# Editing a minibinder against UPF0235 protein EOO59_01235

Our target was UPF0235 protein EOO59_01235, from Cytophagales.

Target sequence: MTLHLHAKPNARRNQLLPGPDGRWTVRLAAPPQAGQANAELLAFLAGVFGVPKRDVQLLSGHAAPFKKVEIRGLSDEAGTQLLARYGP

Starting minibinder, 81 residues: GEEELGEEELEEVLEMIDEMAEMLRNMGYPLSESMIRRLKRIARRDRRKMRRVIAEYYDFFPDSHHEAFKRFLKRLLRVLQ

This is the structural model for those sequences.
Amino acid sequence: MTLHLHAKPNARRNQLLPGPDGRWTVRLAAPPQAGQANAELLAFLAGVFGVPKRDVQLLSGHAAPFKKVEIRGLSDEAGTQLLARYGP
Amino acid sequence: GEEELGEEELEEVLEMIDEMAEMLRNMGYPLSESMIRRLKRIARRDRRKMRRVIAEYYDFFPDSHHEAFKRFLKRLLRVLQ
């Protein structure tokens, strides 16, 4: 499945929250520099979706706060059910 | 030569970055102050990298909801060309 995320680094803890347009906001307990927030994002999402880290890939947004991430090894239905925990 | 913006083009791009940040704030996608400074640093140093970053912004937003913003980003991409 593919996620569209607005990443907000320098947070106190990692959080996945609903965002505008039916998309997601992710707060990251990592600074934005030197790929640190990107690495934290991928590790956090691997935990959320219960997949190995190698199955979480940043598709775009390496230098932007707006990220596309692919999650492999998970059906769209299963991913949507997991995301329902974080929705309104 | 180097792939840097001319002085006039750079002033225009820096102003457009501020305008982009305001549009994003109004759309519910505010950029942090540190991110705005980072974008301006990229614009000063590396025209091609700035163009790639703006293309990532363009790709993120759906065509159906943010047409004016996407038209603005196309204009910025032309200045960076």

Every structure here was computed rather than measured, as was every verdict on whether an edit strengthened binding, weakened it or left it alone.

## 1. Position 65

We begin in a binder loop, with arginine in place of His65. This variant came out ahead of the starting design in the prediction and became the current lead. Histidine had found no lasting partner, whereas arginine lay against the target's Asp21 and formed a salt bridge. Its reach and positive charge probably suited that acidic loop residue. Elsewhere, binder Glu56 gained a hydrogen bond to the backbone of target Ala64.

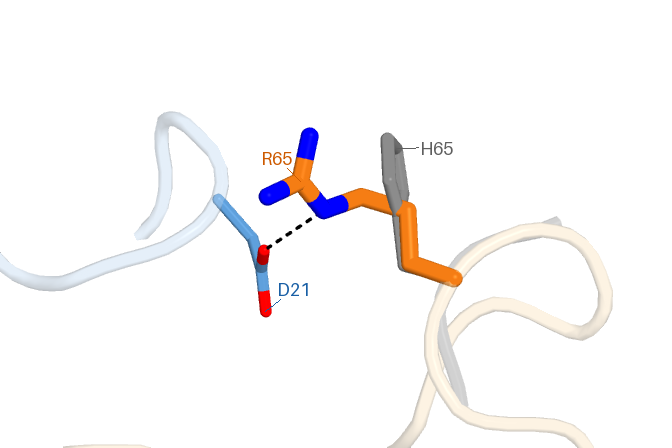
Arginine in place of His65 near target Asp21, with the old side chain gray, the new one orange and target residues blue. Each close-up shows one of several predicted models, with close polar atoms joined by dashes; only those that persist from model to model count as bonds in the text.

## 2. Positions 61, 65 and 66

Now take three edits together: glycine in place of Phe61, methionine in place of Arg65 and aspartate in place of His66. The variant ranked far worse than the current lead, and the model could not place it reliably. Phe61 had touched the target's Phe66, while the other two had bonded to target Asp21. Losing a ring, losing a salt bridge and bringing two acids together could each have hurt.

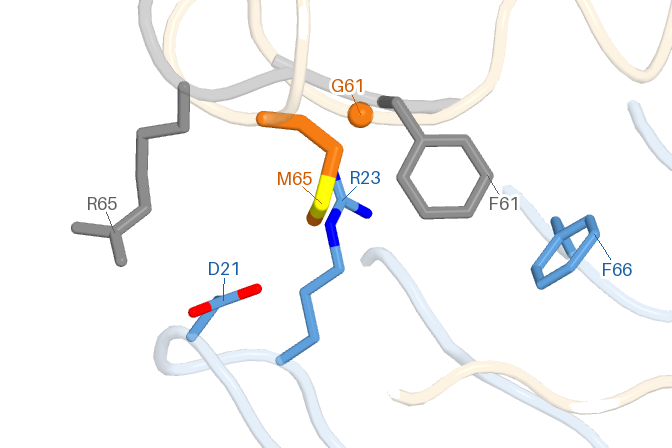
Methionine in place of Arg65 and glycine in place of Phe61, with target Asp21, Arg23 and Phe66.

## 3. Position 24

With valine in place of Leu24, in the first helix, the binder was predicted to bind more weakly. Leucine had rested against the target's Phe66, and valine kept no steady contact. Both are hydrophobic, so the shorter side chain presumably just fell short of the ring.

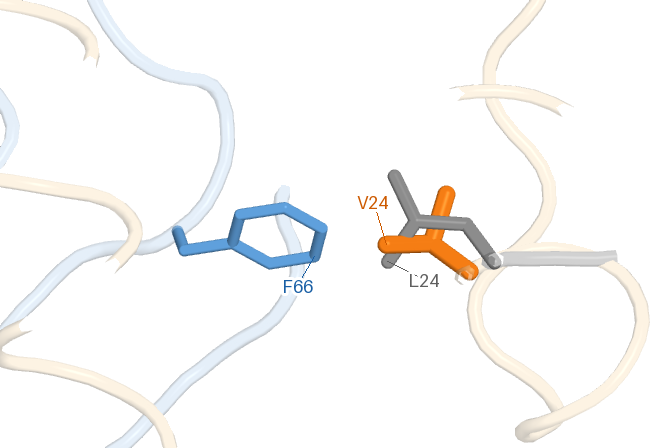
Valine in place of Leu24, with target Phe66.

## 4. Position 65

What about serine in place of Arg65? It ranked worse. The packing and salt bridge with target Asp21 disappeared, which supports the idea that a long, positive side chain was useful here. Binder Glu56 also lost its hydrogen bond to target Ala64, and binder Asp59 its salt bridge to target Lys68.

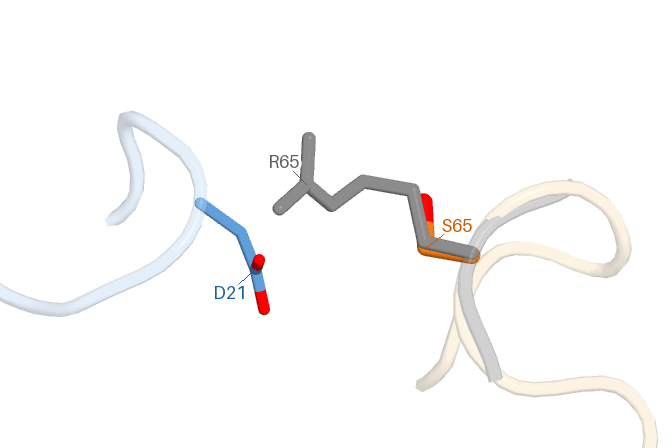
Serine in place of Arg65, with target Asp21.

## 5. Position 59

In the third helix, leucine in place of Asp59 came out far behind in the prediction. Aspartate had formed a salt bridge with Lys68, on a target strand, and leucine only grazed that lysine. The two side chains branch similarly, so the missing negative charge is the likely explanation.

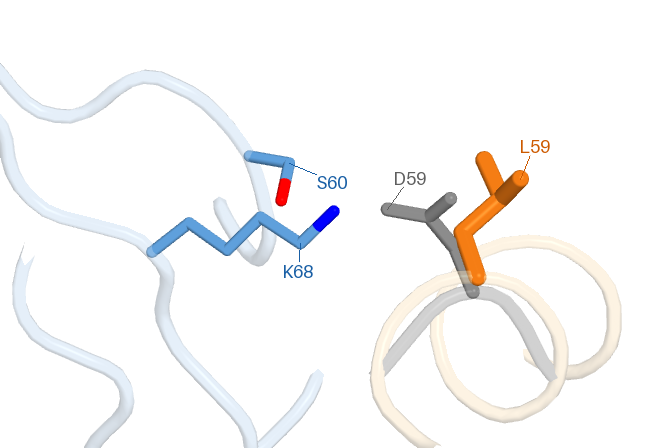
Leucine in place of Asp59, with target Ser60 and Lys68.

## 6. Position 60

Next door, leucine in place of Phe60 made the design far less likely to bind, by the model. Phenylalanine had nestled against the target's His4, Leu5, Arg23 and Phe66, with a backbone hydrogen bond to Arg23. The variant had no dependable bound arrangement. Hydrophobicity alone was apparently not enough for a patch that suited a broad, flat ring.

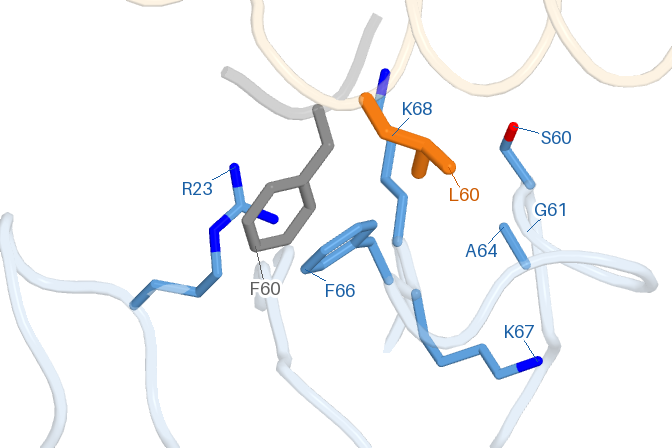
Leucine in place of Phe60, with target residues including Arg23, Phe66 and Lys67.

## 7. Position 56

Isoleucine in place of Glu56 ranked far worse, leaving the binder's placement uncertain. Look at what glutamate had been doing: it lay against target Gly61 and hydrogen-bonded to the backbone of Gly61, His62, Ala63 and Ala64. A carboxylate can gather several backbone NH groups from such a loop. Isoleucine's side chain cannot, which probably explains the drop.

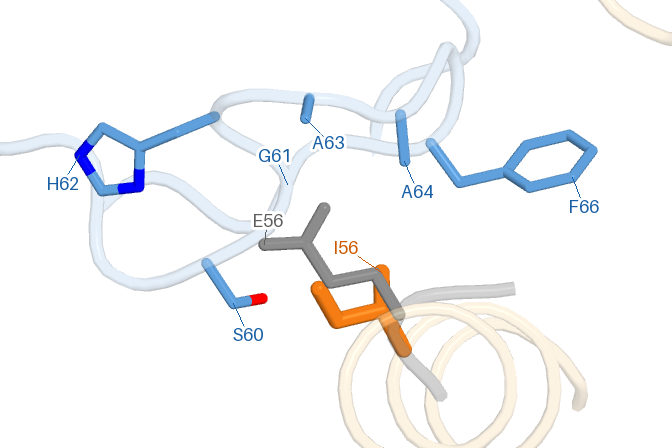
Isoleucine in place of Glu56, with target Ser60 through Ala64 and Phe66.

## 8. Positions 38, 65 and 66

This variant combined glutamate in place of Arg38, proline in place of Arg65 and serine in place of His66. It came out behind in the prediction. Arg38 had hydrogen-bonded to the backbone of target Pro32, and the other two had held target Asp21. None of the replacements kept a steady contact. Binder Tyr29 also lost its bond to Asp21, and binder Pro62 came off target Arg23. We cannot divide the blame among the three edits.

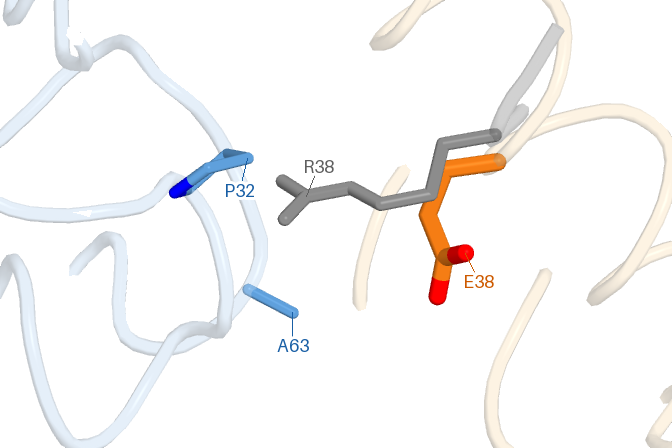
Glutamate in place of Arg38, with target Pro32 and Ala63.

## 9. Position 56

With lysine in place of Glu56, the design was predicted to bind far more weakly. Where glutamate had gripped the target backbone from Gly61 to Ala64, the model now offered no trustworthy complex. Lysine is long and polar, but it donates hydrogen bonds. Together with isoleucine, it suggests that this loop needed a negatively charged acceptor.

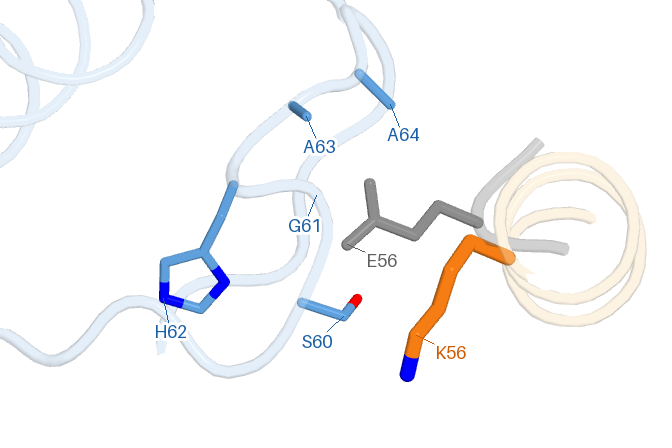
Lysine in place of Glu56, with target Ser60 through Ala64.

## 10. Position 57

Proline in place of Tyr57 ranked far worse and could not be positioned with confidence. Tyrosine had covered the target's Ala64, Pro65 and Phe66. Proline removed that aromatic surface and may also have distorted the third helix, since it lacks the backbone NH that a helix relies on.

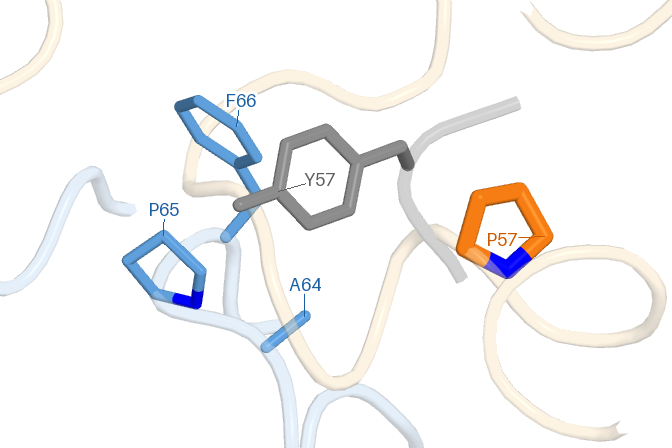
Proline in place of Tyr57, laid onto the earlier design's pose, with target Ala64, Pro65 and Phe66.

## 11. Position 58

One residue along, tryptophan in place of Tyr58 ranked about level with the current lead and was not kept. Neither ring made lasting contact with the target, which probably explains the tolerance. Binder Arg38 gained a hydrogen bond to the backbone of target Ala63, with no evident benefit.

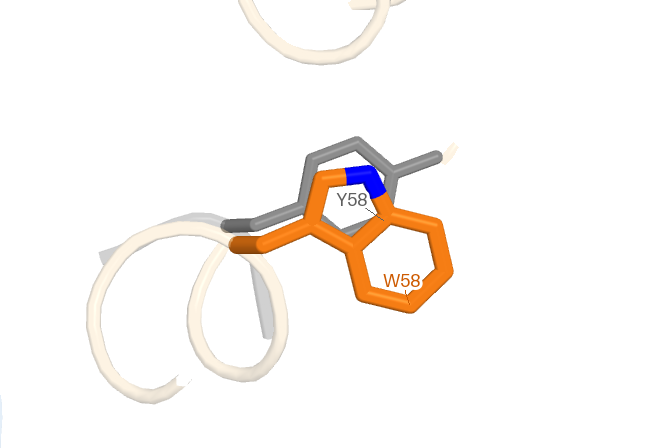
Tryptophan in place of Tyr58, with no target residue close enough to draw.

## 12. Position 29

In the loop after the first helix, methionine in place of Tyr29 left the design far less likely to bind, by the model. Tyrosine had touched the target's His6, Pro20 and Phe66, and hydrogen-bonded to Asp21 and the backbone of Pro20. No convincing complex emerged with methionine, plausibly because it has neither the ring nor the hydroxyl.

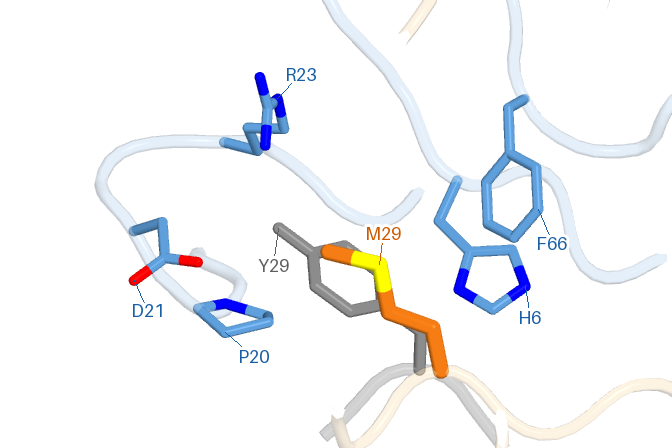
Methionine in place of Tyr29, with target His6, Pro20, Asp21, Arg23 and Phe66.

## 13. Position 35

In the second helix, glutamate in place of Met35 came out far ahead in the prediction, and this variant became the current lead. Both side chains lay against target Pro65. Binder Arg38 gained a hydrogen bond to the backbone of target Ala63, but remember that the same bond appeared in variant 11 without helping. The contacts therefore do not explain so large a gain.

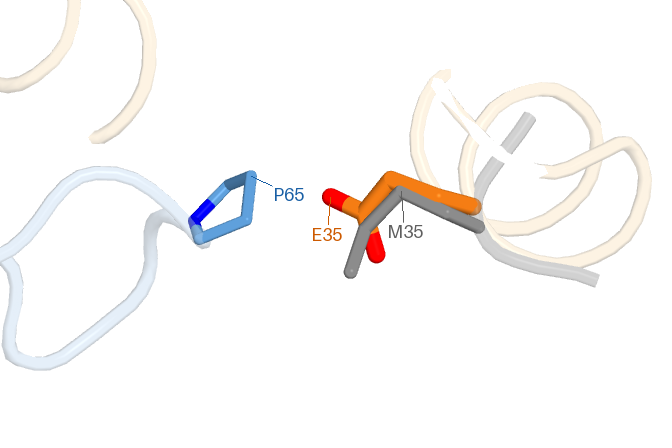
Glutamate in place of Met35, with target Pro65.

## 14. Position 25

Lysine in place of Arg25 left predicted binding essentially unchanged, so arginine stayed. Neither residue engaged the target steadily from this spot in the first helix, and the positive charge was preserved, so there was presumably little to disturb.

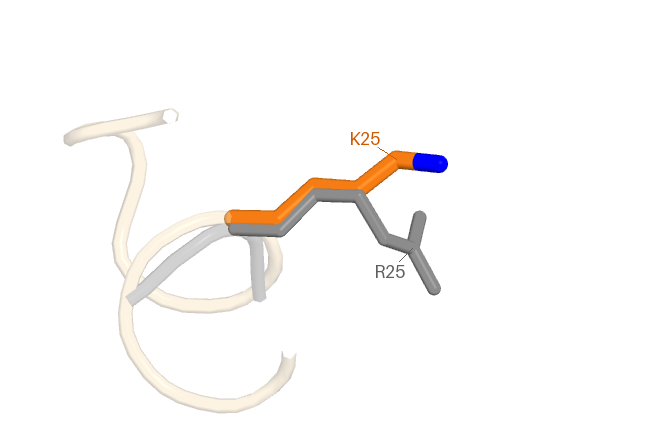
Lysine in place of Arg25, with no target residue near enough to show.

## 15. Position 58

Tryptophan in place of Tyr58 came up again, now alongside binder Glu35. It ranked about the same as the current lead and was not carried forward. Once more, neither ring had a steady partner on the target.

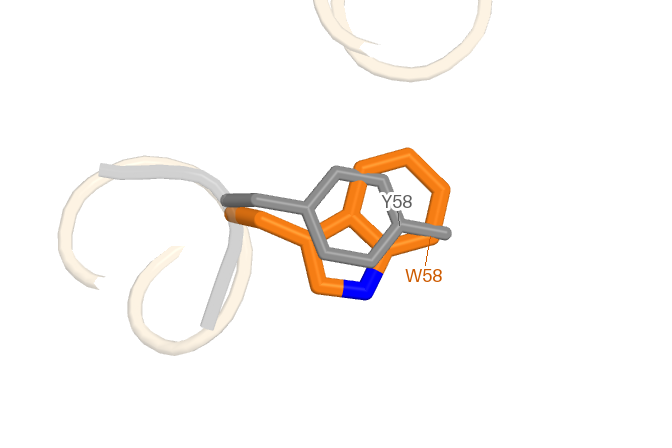
Tryptophan in place of Tyr58, with no target residue within drawing range.

## 16. Position 29

And valine in place of Tyr29? That ranked far worse. Valine still touched target Pro20 and Phe66, but the hydrogen bonds to Pro20 and Asp21 were gone. Further off, binder Glu56 lost its bond to target Gly61, while target Arg23 lost its hydrogen bond with binder Phe60 and its packing with binder Pro62. As with methionine, a merely hydrophobic side chain seemed insufficient.

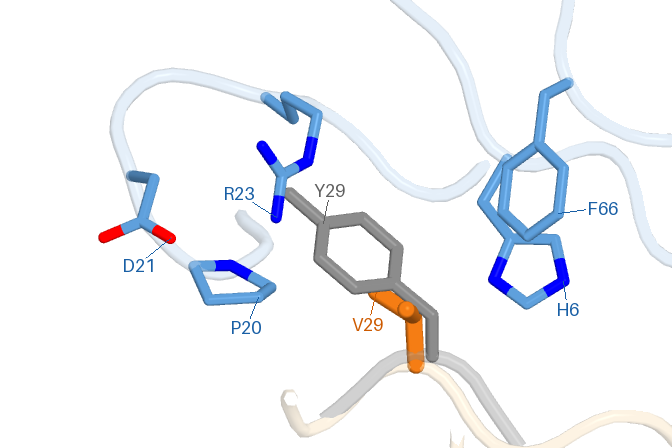
Valine in place of Tyr29, with target His6, Pro20, Asp21, Arg23 and Phe66.

## 17. Position 30

Leucine in place of Pro30 came out roughly even in the prediction, and the current lead stood. Proline had brushed target His6, and leucine brushed both His6 and Lys8. Such glancing contacts apparently counted for little. Binder Tyr29 lost its hydrogen bond to the backbone of target Pro20, suggesting that this particular bond was dispensable.

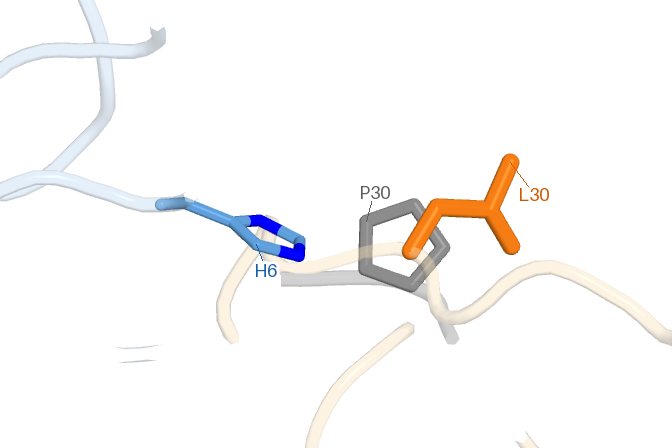
Leucine in place of Pro30, with target His6.

## 18. Positions 1, 62 and 76

Consider serine in place of Gly1, lysine in place of Pro62 and phenylalanine in place of Leu76. Together they ranked better, and all three entered the current lead. Positions 1 and 76 had no steady target contact before or after. Proline had rested on target Arg23, whereas lysine sat near the like charge of target Lys68. Binder Asp59 lost a backbone hydrogen bond to Lys68, and binder Arg65 stopped packing against target Asp21. These contacts do not account for the gain, and no single edit can take the credit.

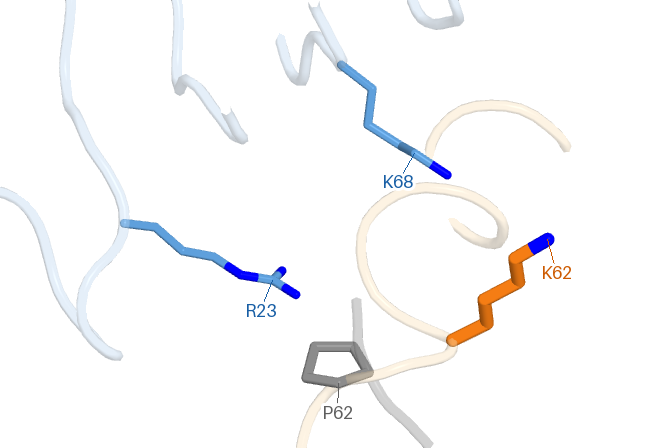
Lysine in place of Pro62, with target Arg23 and Lys68.

## What this target wants from a binder

That variant was the best overall, carrying Ser1, Glu35, Lys62, Arg65 and Phe76. It ranked far better than the starting design, with a confidently predicted interface.

Final sequence: SEEELGEEELEEVLEMIDEMAEMLRNMGYPLSESEIRRLKRIARRDRRKMRRVIAEYYDFFKDSRHEAFKRFLKRFLRVLQ

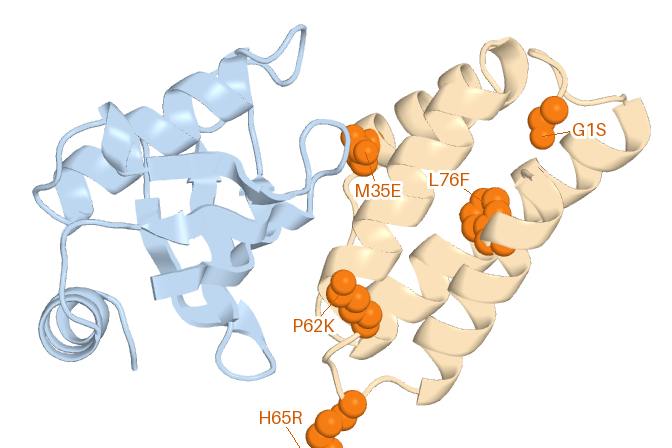
The whole final complex, with the target pale blue, the binder pale orange and side chains that differ from the start as orange spheres.

So what should you take away? The predictions favored a third helix with glutamate at 56 for the backbone of the target's Gly61 to Ala64 loop, aspartate at 59 for target Lys68, and aromatic rings at 57 and 60. Those rings surrounded target Phe66, together with binder Leu24, Tyr29, Leu31 and Phe61. Position 24 seemed to need leucine's reach, and position 29 tyrosine's combination of packing and hydrogen bonding.

The predictions also favored glutamate over methionine at 35, for unclear reasons, and hydrogen-bond partners for target Asp21, supplied by binder Tyr29 and His66. Arginine at 65 ranked above histidine or serine, although it was no longer among the steady contacts in the final complex.

By the model, the things to avoid were replacing the acids at 56 or 59 with hydrophobic residues, reversing the charge at 56, shrinking the side chains around target Phe66, and putting proline at 57. Binder positions 25, 30 and 58 tolerated the edits tried, but offered no predicted gain.